# Reviewing a minibinder against ferredoxin

A cysteine flanked by alanine and glycine stood out at this site on ferredoxin, a small iron–sulfur electron carrier. It lay in a long loop that began with acidic residues, beside a short strand and the ends of two helices.

Target sequence: MPTVTFSHTGATLEVEPGGSFLTACEDSDAPADFGCQSGACGVCTLVVEQGAGNLIPGTEEELEVASQFSSEATARLGCQVVVNGDITVRPA

Starting binder, 93 residues: SLKKLSKKERERRRIRRILRAMVIMAKVDGGAEDKKVREVIKKIEKTEDLKKKVKLAEELFELMLELAKKKGQKIKAPNYEEMLAELRKLLNQ

Co-folded model of the target and the binder:
């Protein structure tokens, strides 16, 4: 099963392949921020430090919203992330 | 390594996440430069009473609307309104 590692806390979370990062975080005590959960507000922006290729690619719209919160090339909206393999993330 | 949460625990965390989200949005929308906004954010962070936090979050939104008018900035008011509506719903459960 894919493992999400939060580098800022060392916490880990297992996500089914193709699983929603948001749903997995809601079912547990994950150290992540969420707001609108629809991709509009950008509060959930993450930097993907490892494993960005294990995610379904973000739409142009998602990446533009994320860019308002981080200049990192691997910035993603956590509420829109679908996990297909191991990743390491931190809040923007 | 994370604990699974009960339904009540998820609801309380959702409330805390929404409150934190509103503070983050207010700071990104330029609220950190405004004294009244900074003071309301501090009150939200200090109080433990969730009903009082929600009332302060409503005040935060009103202050951000006023600030947007003064500076000619647009804020995404529907995002704040939706979050407040969800807070009220969760608090009544």

The binder's N-terminal loop ran along the target from Ala11 to Pro31, touching both ends of that stretch. Its helix 1 crossed the long loop toward the target's Val43 and Phe69, and helix 4 lay near that cysteine, Cys41. Each step tested one replacement on the template, meaning the best design up to that point. All structures and binding changes here came from calculation, not from experiment.

## 1. R14K

R14K, in helix 1, was predicted to weaken binding greatly. The binder's Arg14 had hydrogen-bonded to the backbone of the target's Gly35 and rested against Gln37. With lysine, no reliable binding arrangement emerged. Since the charge was conserved, arginine's reach and flat guanidinium group probably mattered.

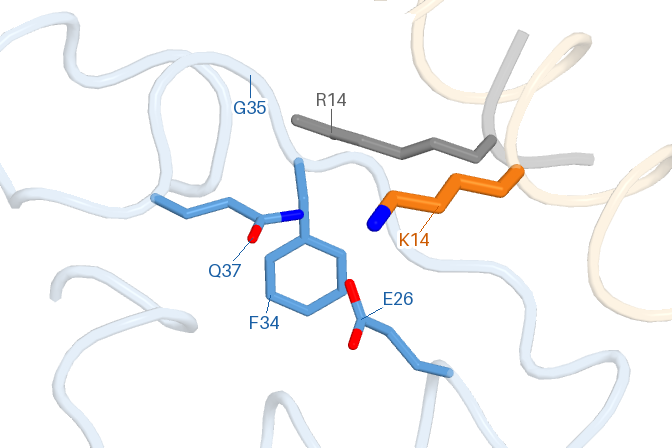
R14K near the target's Gly35 and Gln37, with the old side chain gray, the new one orange and target residues blue. Only one of the repeated predictions is pictured each time, with dashes for its possible hydrogen bonds; the text follows the consensus of the predictions, so the two can differ.

## 2. L5N

The calculation strongly disfavored L5N, in the N-terminal loop. Leu5 had lain against the target's Ser28 and Asp29, with a main-chain hydrogen bond to Asp27. The variant could not be placed with confidence. Asparagine can make the same main-chain bond, so the loss of leucine's nonpolar surface was the likelier cause.

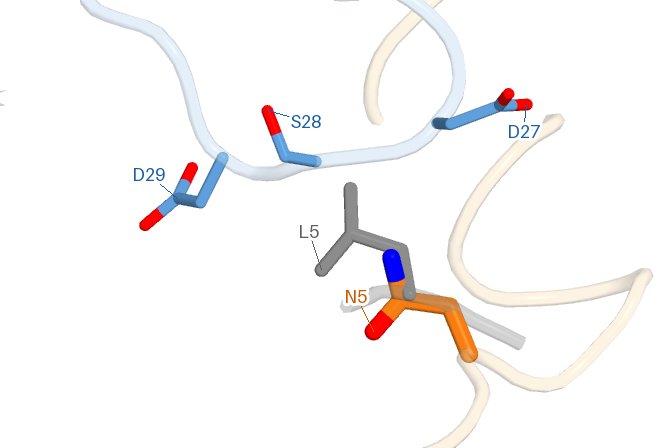
L5N, overlaid on the template's pose, beside the target's Asp27, Ser28 and Asp29.

## 3. R17W

With R17W, in helix 1, the modelled interaction got much weaker. Arg17 had hydrogen-bonded to the backbone of the target's Ala30 and Ala32 while touching Phe34. Tryptophan gave no dependable complex, perhaps because a rigid, uncharged ring cannot engage backbone carbonyls as arginine does.

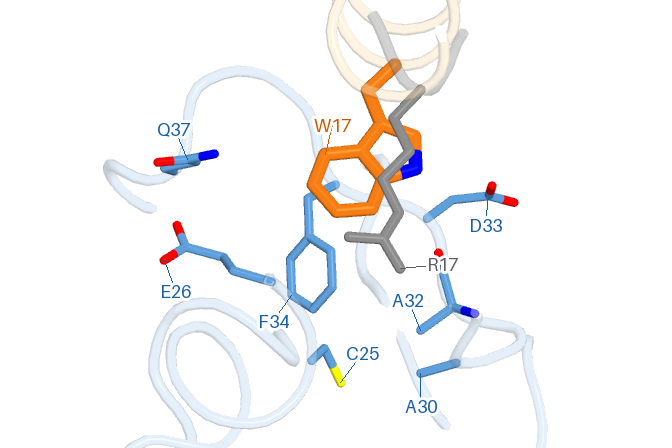
R17W with the target's Ala30, Ala32 and Phe34.

## 4. N79R

N79R, in helix 4, was predicted to be deleterious. Asn79 had only grazed the target's Ala40 and Cys41; arginine pressed against both and hydrogen-bonded to the Ala40 backbone. Elsewhere, the binder's Ser1 lost its bond to the target's Thr12. The local gains did not explain the result, though a long side chain may have shifted the binder.

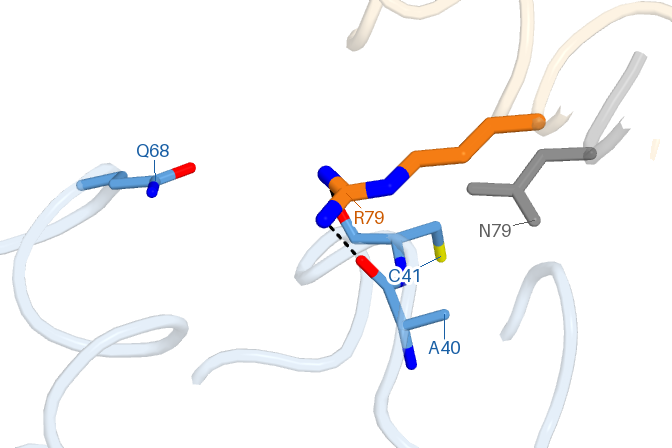
N79R beside the target's Ala40 and Cys41.

## 5. S1D

The S1D variant was predicted to bind worse. Ser1, at the binder's N-terminus, had hydrogen-bonded through its backbone to the target's Thr12, which aspartate hardly reached. Added negative charge may have been unwelcome on this acidic target.

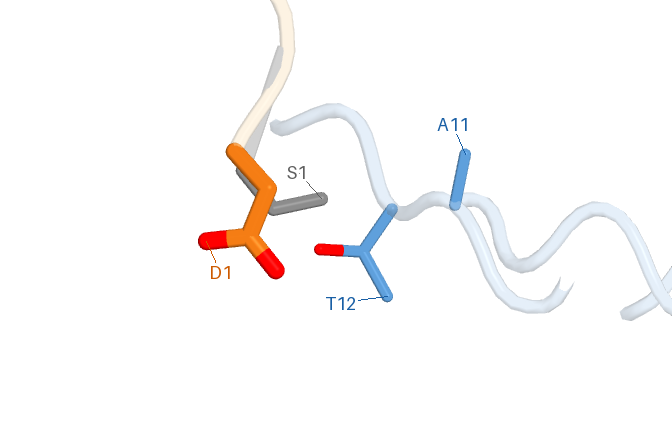
S1D next to the target's Ala11 and Thr12.

## 6. N79A

N79A was predicted to strengthen binding, and the variant became the template. Alanine sat against the target's Ala40 and Cys41, where asparagine had made only glancing contact. The binder's Met25 took over from Met83 in touching Cys41, Lys76 bonded to the Cys41 backbone, and Arg14 gained a hydrogen bond to the target's Gln37. Taken with N79R, this suggested that a small side chain let the loop seat better.

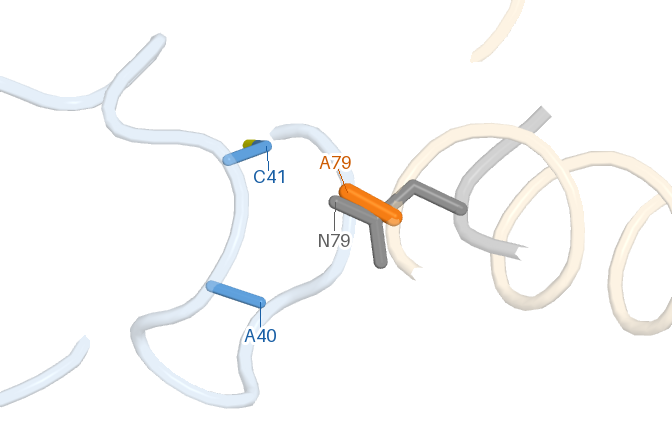
N79A with the target's Ala40 and Cys41.

## 7. R14K

Tried on the new template, R14K was again heavily disfavored by the calculation. Arg14 now hydrogen-bonded to the target's Gln37 as well as the Gly35 backbone, and lysine once more left the pose uncertain. The repeat supported a need for arginine's geometry.

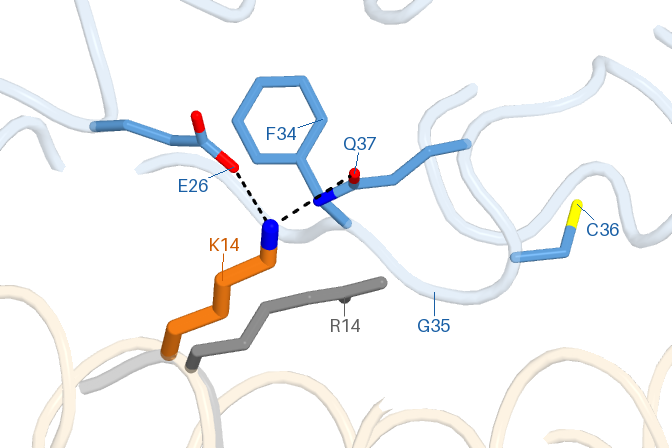
R14K facing the target's Gly35, Cys36 and Gln37.

## 8. A21Q

A large loss of binding was predicted for A21Q, in helix 1. Ala21 had rested on the target's Val43, and glutamine yielded no trustworthy arrangement. A longer, polar side chain probably did not fit where the helix approached so closely.

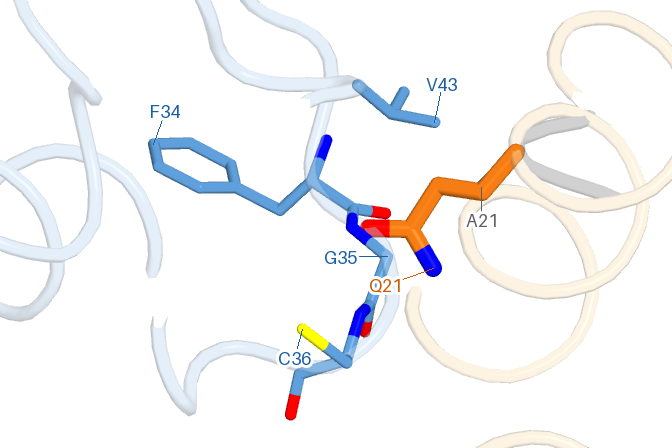
A21Q, superimposed on the template's pose, near the target's Phe34, Gly35 and Val43.

## 9. S1R

S1R was predicted to be neutral and was not kept. Serine's hydrogen bonds to the target's Thr12 gave way to faint contact with Thr12 and Glu14, and the binder's Arg13 drew away from the target's Asp29. Both replacements of Ser1 lost the bonding, so charge may have been what made aspartate the worse one.

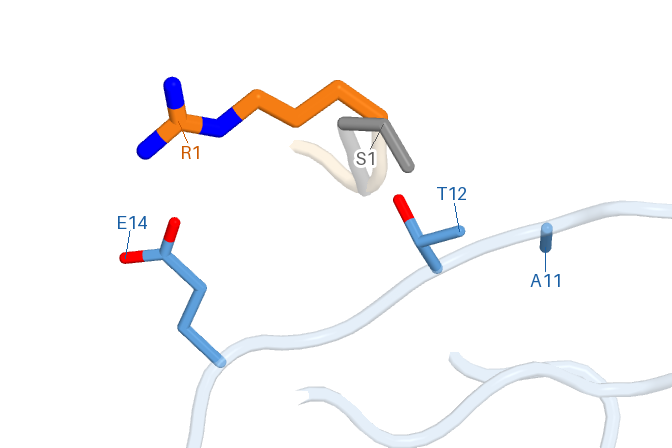
S1R alongside the target's Thr12 and Glu14.

## 10. R20N

With R20N, in helix 1, the modelled interaction stayed about as strong, and the template stood. Arg20's salt bridge to the target's Asp33 became a hydrogen bond from asparagine. The binder's Arg13 also lost a salt bridge to the target's Asp29, while it and Lys3 gained hydrogen bonds there. These exchanges may have balanced out.

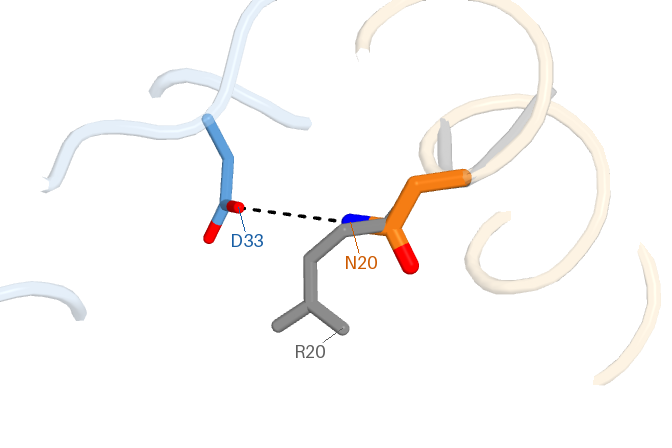
R20N opposite the target's Asp33.

## 11. I24F

I24F, in helix 1, was predicted to be highly deleterious. Isoleucine had touched the target's Val43, and phenylalanine reached Phe69 too. The binder's Arg13 gained a bond to the target's Ala30 backbone, while Arg20 lay less closely against Asp33. These contacts did not account for so large a penalty; the ring may have crowded the site.

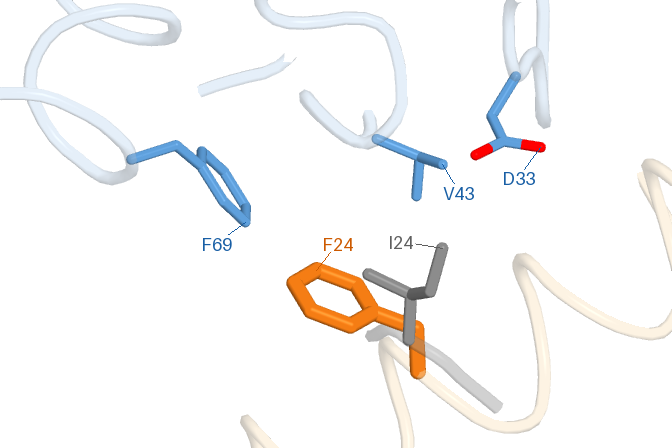
I24F among the target's Asp33, Val43 and Phe69.

## 12. V28H

The calculation favored V28H, further along helix 1, and it joined N79A in the template. Histidine kept valine's contact with the target's Phe69 and added a hydrogen bond to the Gln68 backbone. The binder's Ile24 also met the target's Asp33 and Lys76 bonded to the Ala40 backbone, although Arg14 lost its bond to Gln37. A ring able to hydrogen-bond plausibly suited this partly aromatic, partly polar spot.

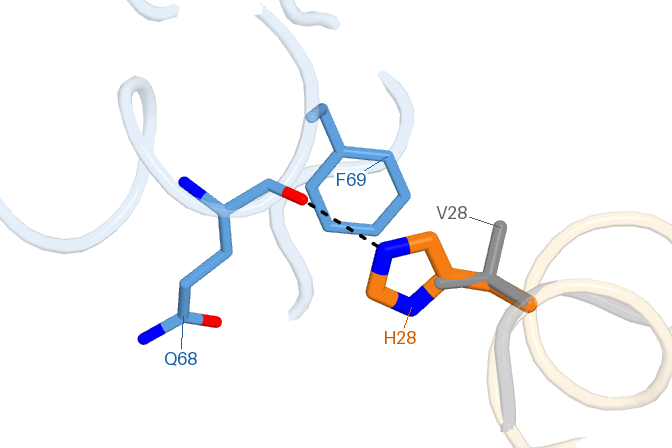
V28H with the target's Gln68 and Phe69.

## 13. R17E

R17E was predicted to weaken binding. Arginine's bonds to the backbone of the target's Ala30 and Ala32 disappeared. Glutamate touched Phe34 and bonded to its backbone, but brought negative charge close to Asp33. The binder's Arg13 found new backbone partners in the target's Cys25, Ser28 and Ala30, while Arg20, Ile24 and Lys76 lost contacts. As with tryptophan, losing arginine's hydrogen-bond donors probably hurt, here compounded by repulsion.

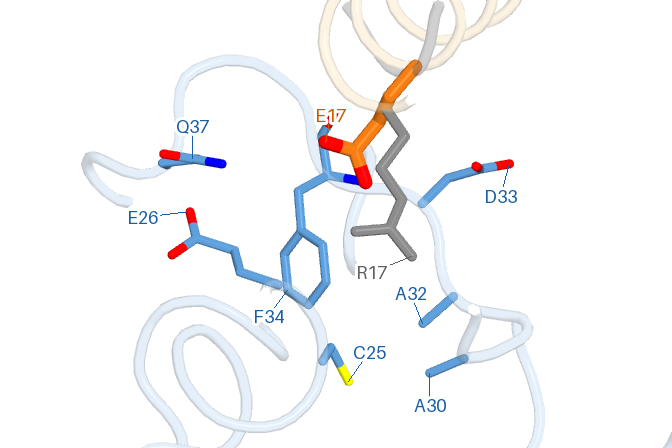
R17E near the target's Ala30, Ala32, Asp33 and Phe34.

## 14. H28R

The modelled interaction got weaker with H28R. Arginine still lay against the target's Phe69 but, like valine, lacked the bond to the Gln68 backbone. The binder's Lys76 also let go of the target's Cys41 backbone. Histidine's compact ring apparently placed its donor better.

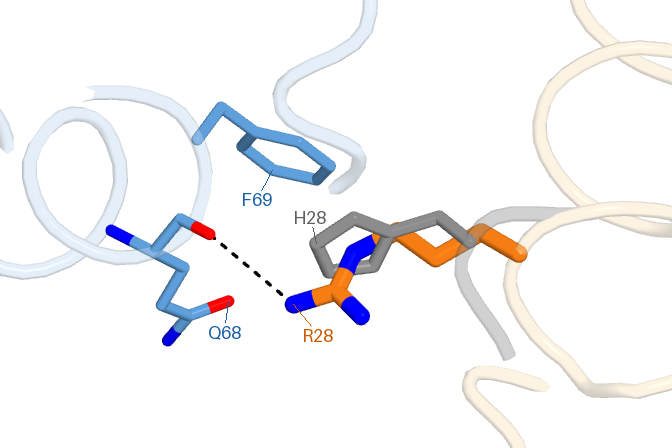
H28R beside the target's Gln68 and Phe69.

## 15. R13M

R13M, in helix 1, was predicted to be beneficial and was carried forward. Arg13 had begun with a salt bridge to the target's Asp29 but in this template only leaned against it. Methionine kept that contact, and the binder's Leu5 gained one with the target's Asp27. An uncharged chain may have served better where the charge was no longer paired.

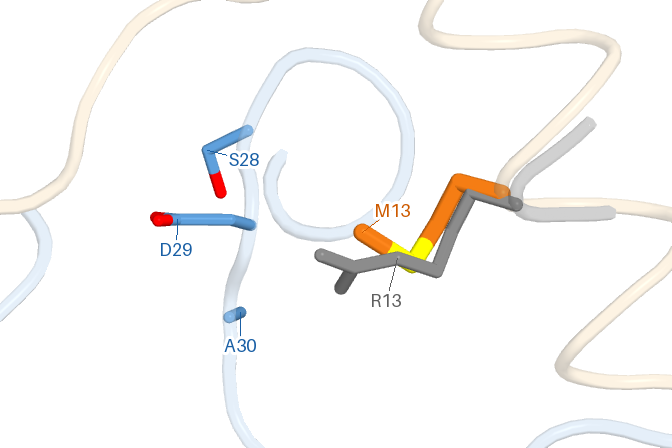
R13M with the target's Ser28, Asp29 and Ala30.

## 16. A21N

The A21N variant was predicted to bind far worse. Alanine's contact with the target's Val43 gave way to a complex that could not be modelled reliably. Even an amide shorter than glutamine seemed too large or too polar here.

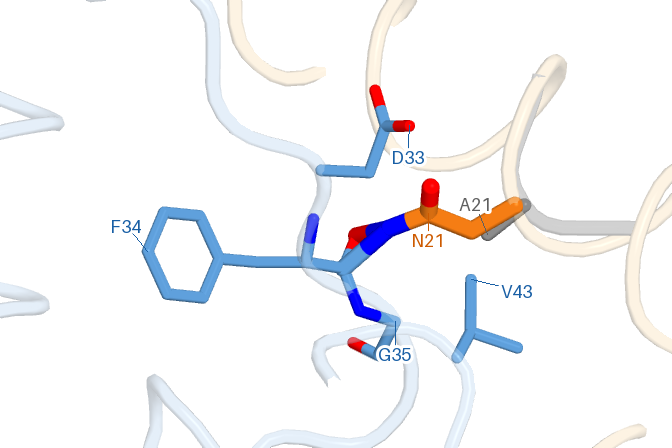
A21N, laid onto the template's pose, by the target's Phe34, Gly35 and Val43.

## The resulting design

The best design combined N79A, V28H and R13M. It was predicted to bind far better than the starting binder, with a confidently modelled interface.

Final sequence: SLKKLSKKERERMRIRRILRAMVIMAKHDGGAEDKKVREVIKKIEKTEDLKKKVKLAEELFELMLELAKKKGQKIKAPAYEEMLAELRKLLNQ

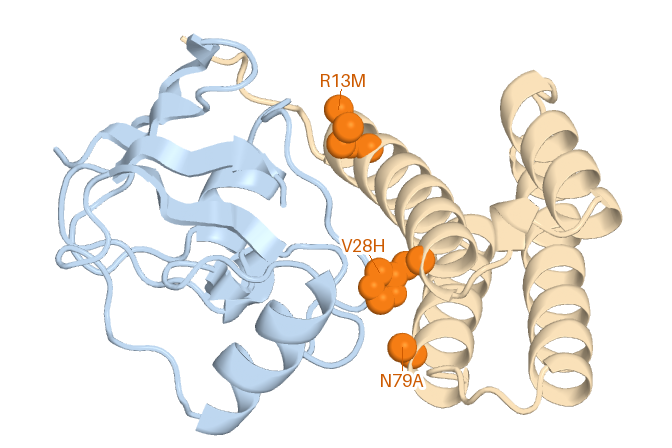
The whole final complex, with the target pale blue, the binder pale orange and the side chains that differ from the start as orange spheres.

## What the predictions favored

The calculations favored arginine at binder positions 14 and 17, bonding to the target's backbone at Gly35, Ala30 and Ala32. They favored nonpolar side chains of the right size: leucine at 5 along the target's Asp27 to Asp29, methionine at 13 against Asp29, alanine at 21 and isoleucine at 24 against Val43, and alanine at 79 against Cys41. Histidine was preferred at 28, where it met both Gln68 and Phe69. Positions 1 and 20 were more forgiving, accepting arginine and asparagine respectively. Binder Leu2, Met25, Lys76 and Met83 also contributed contacts but were never varied.

The predictions argued against acidic side chains at binder positions 1 and 17, amides at 5 and 21, lysine at 14, large aromatic rings at 17 and 24, and arginine at 28 and 79. Although the target was acidic, they favored close fit and well-placed hydrogen bonds to its backbone over simply adding positive charge.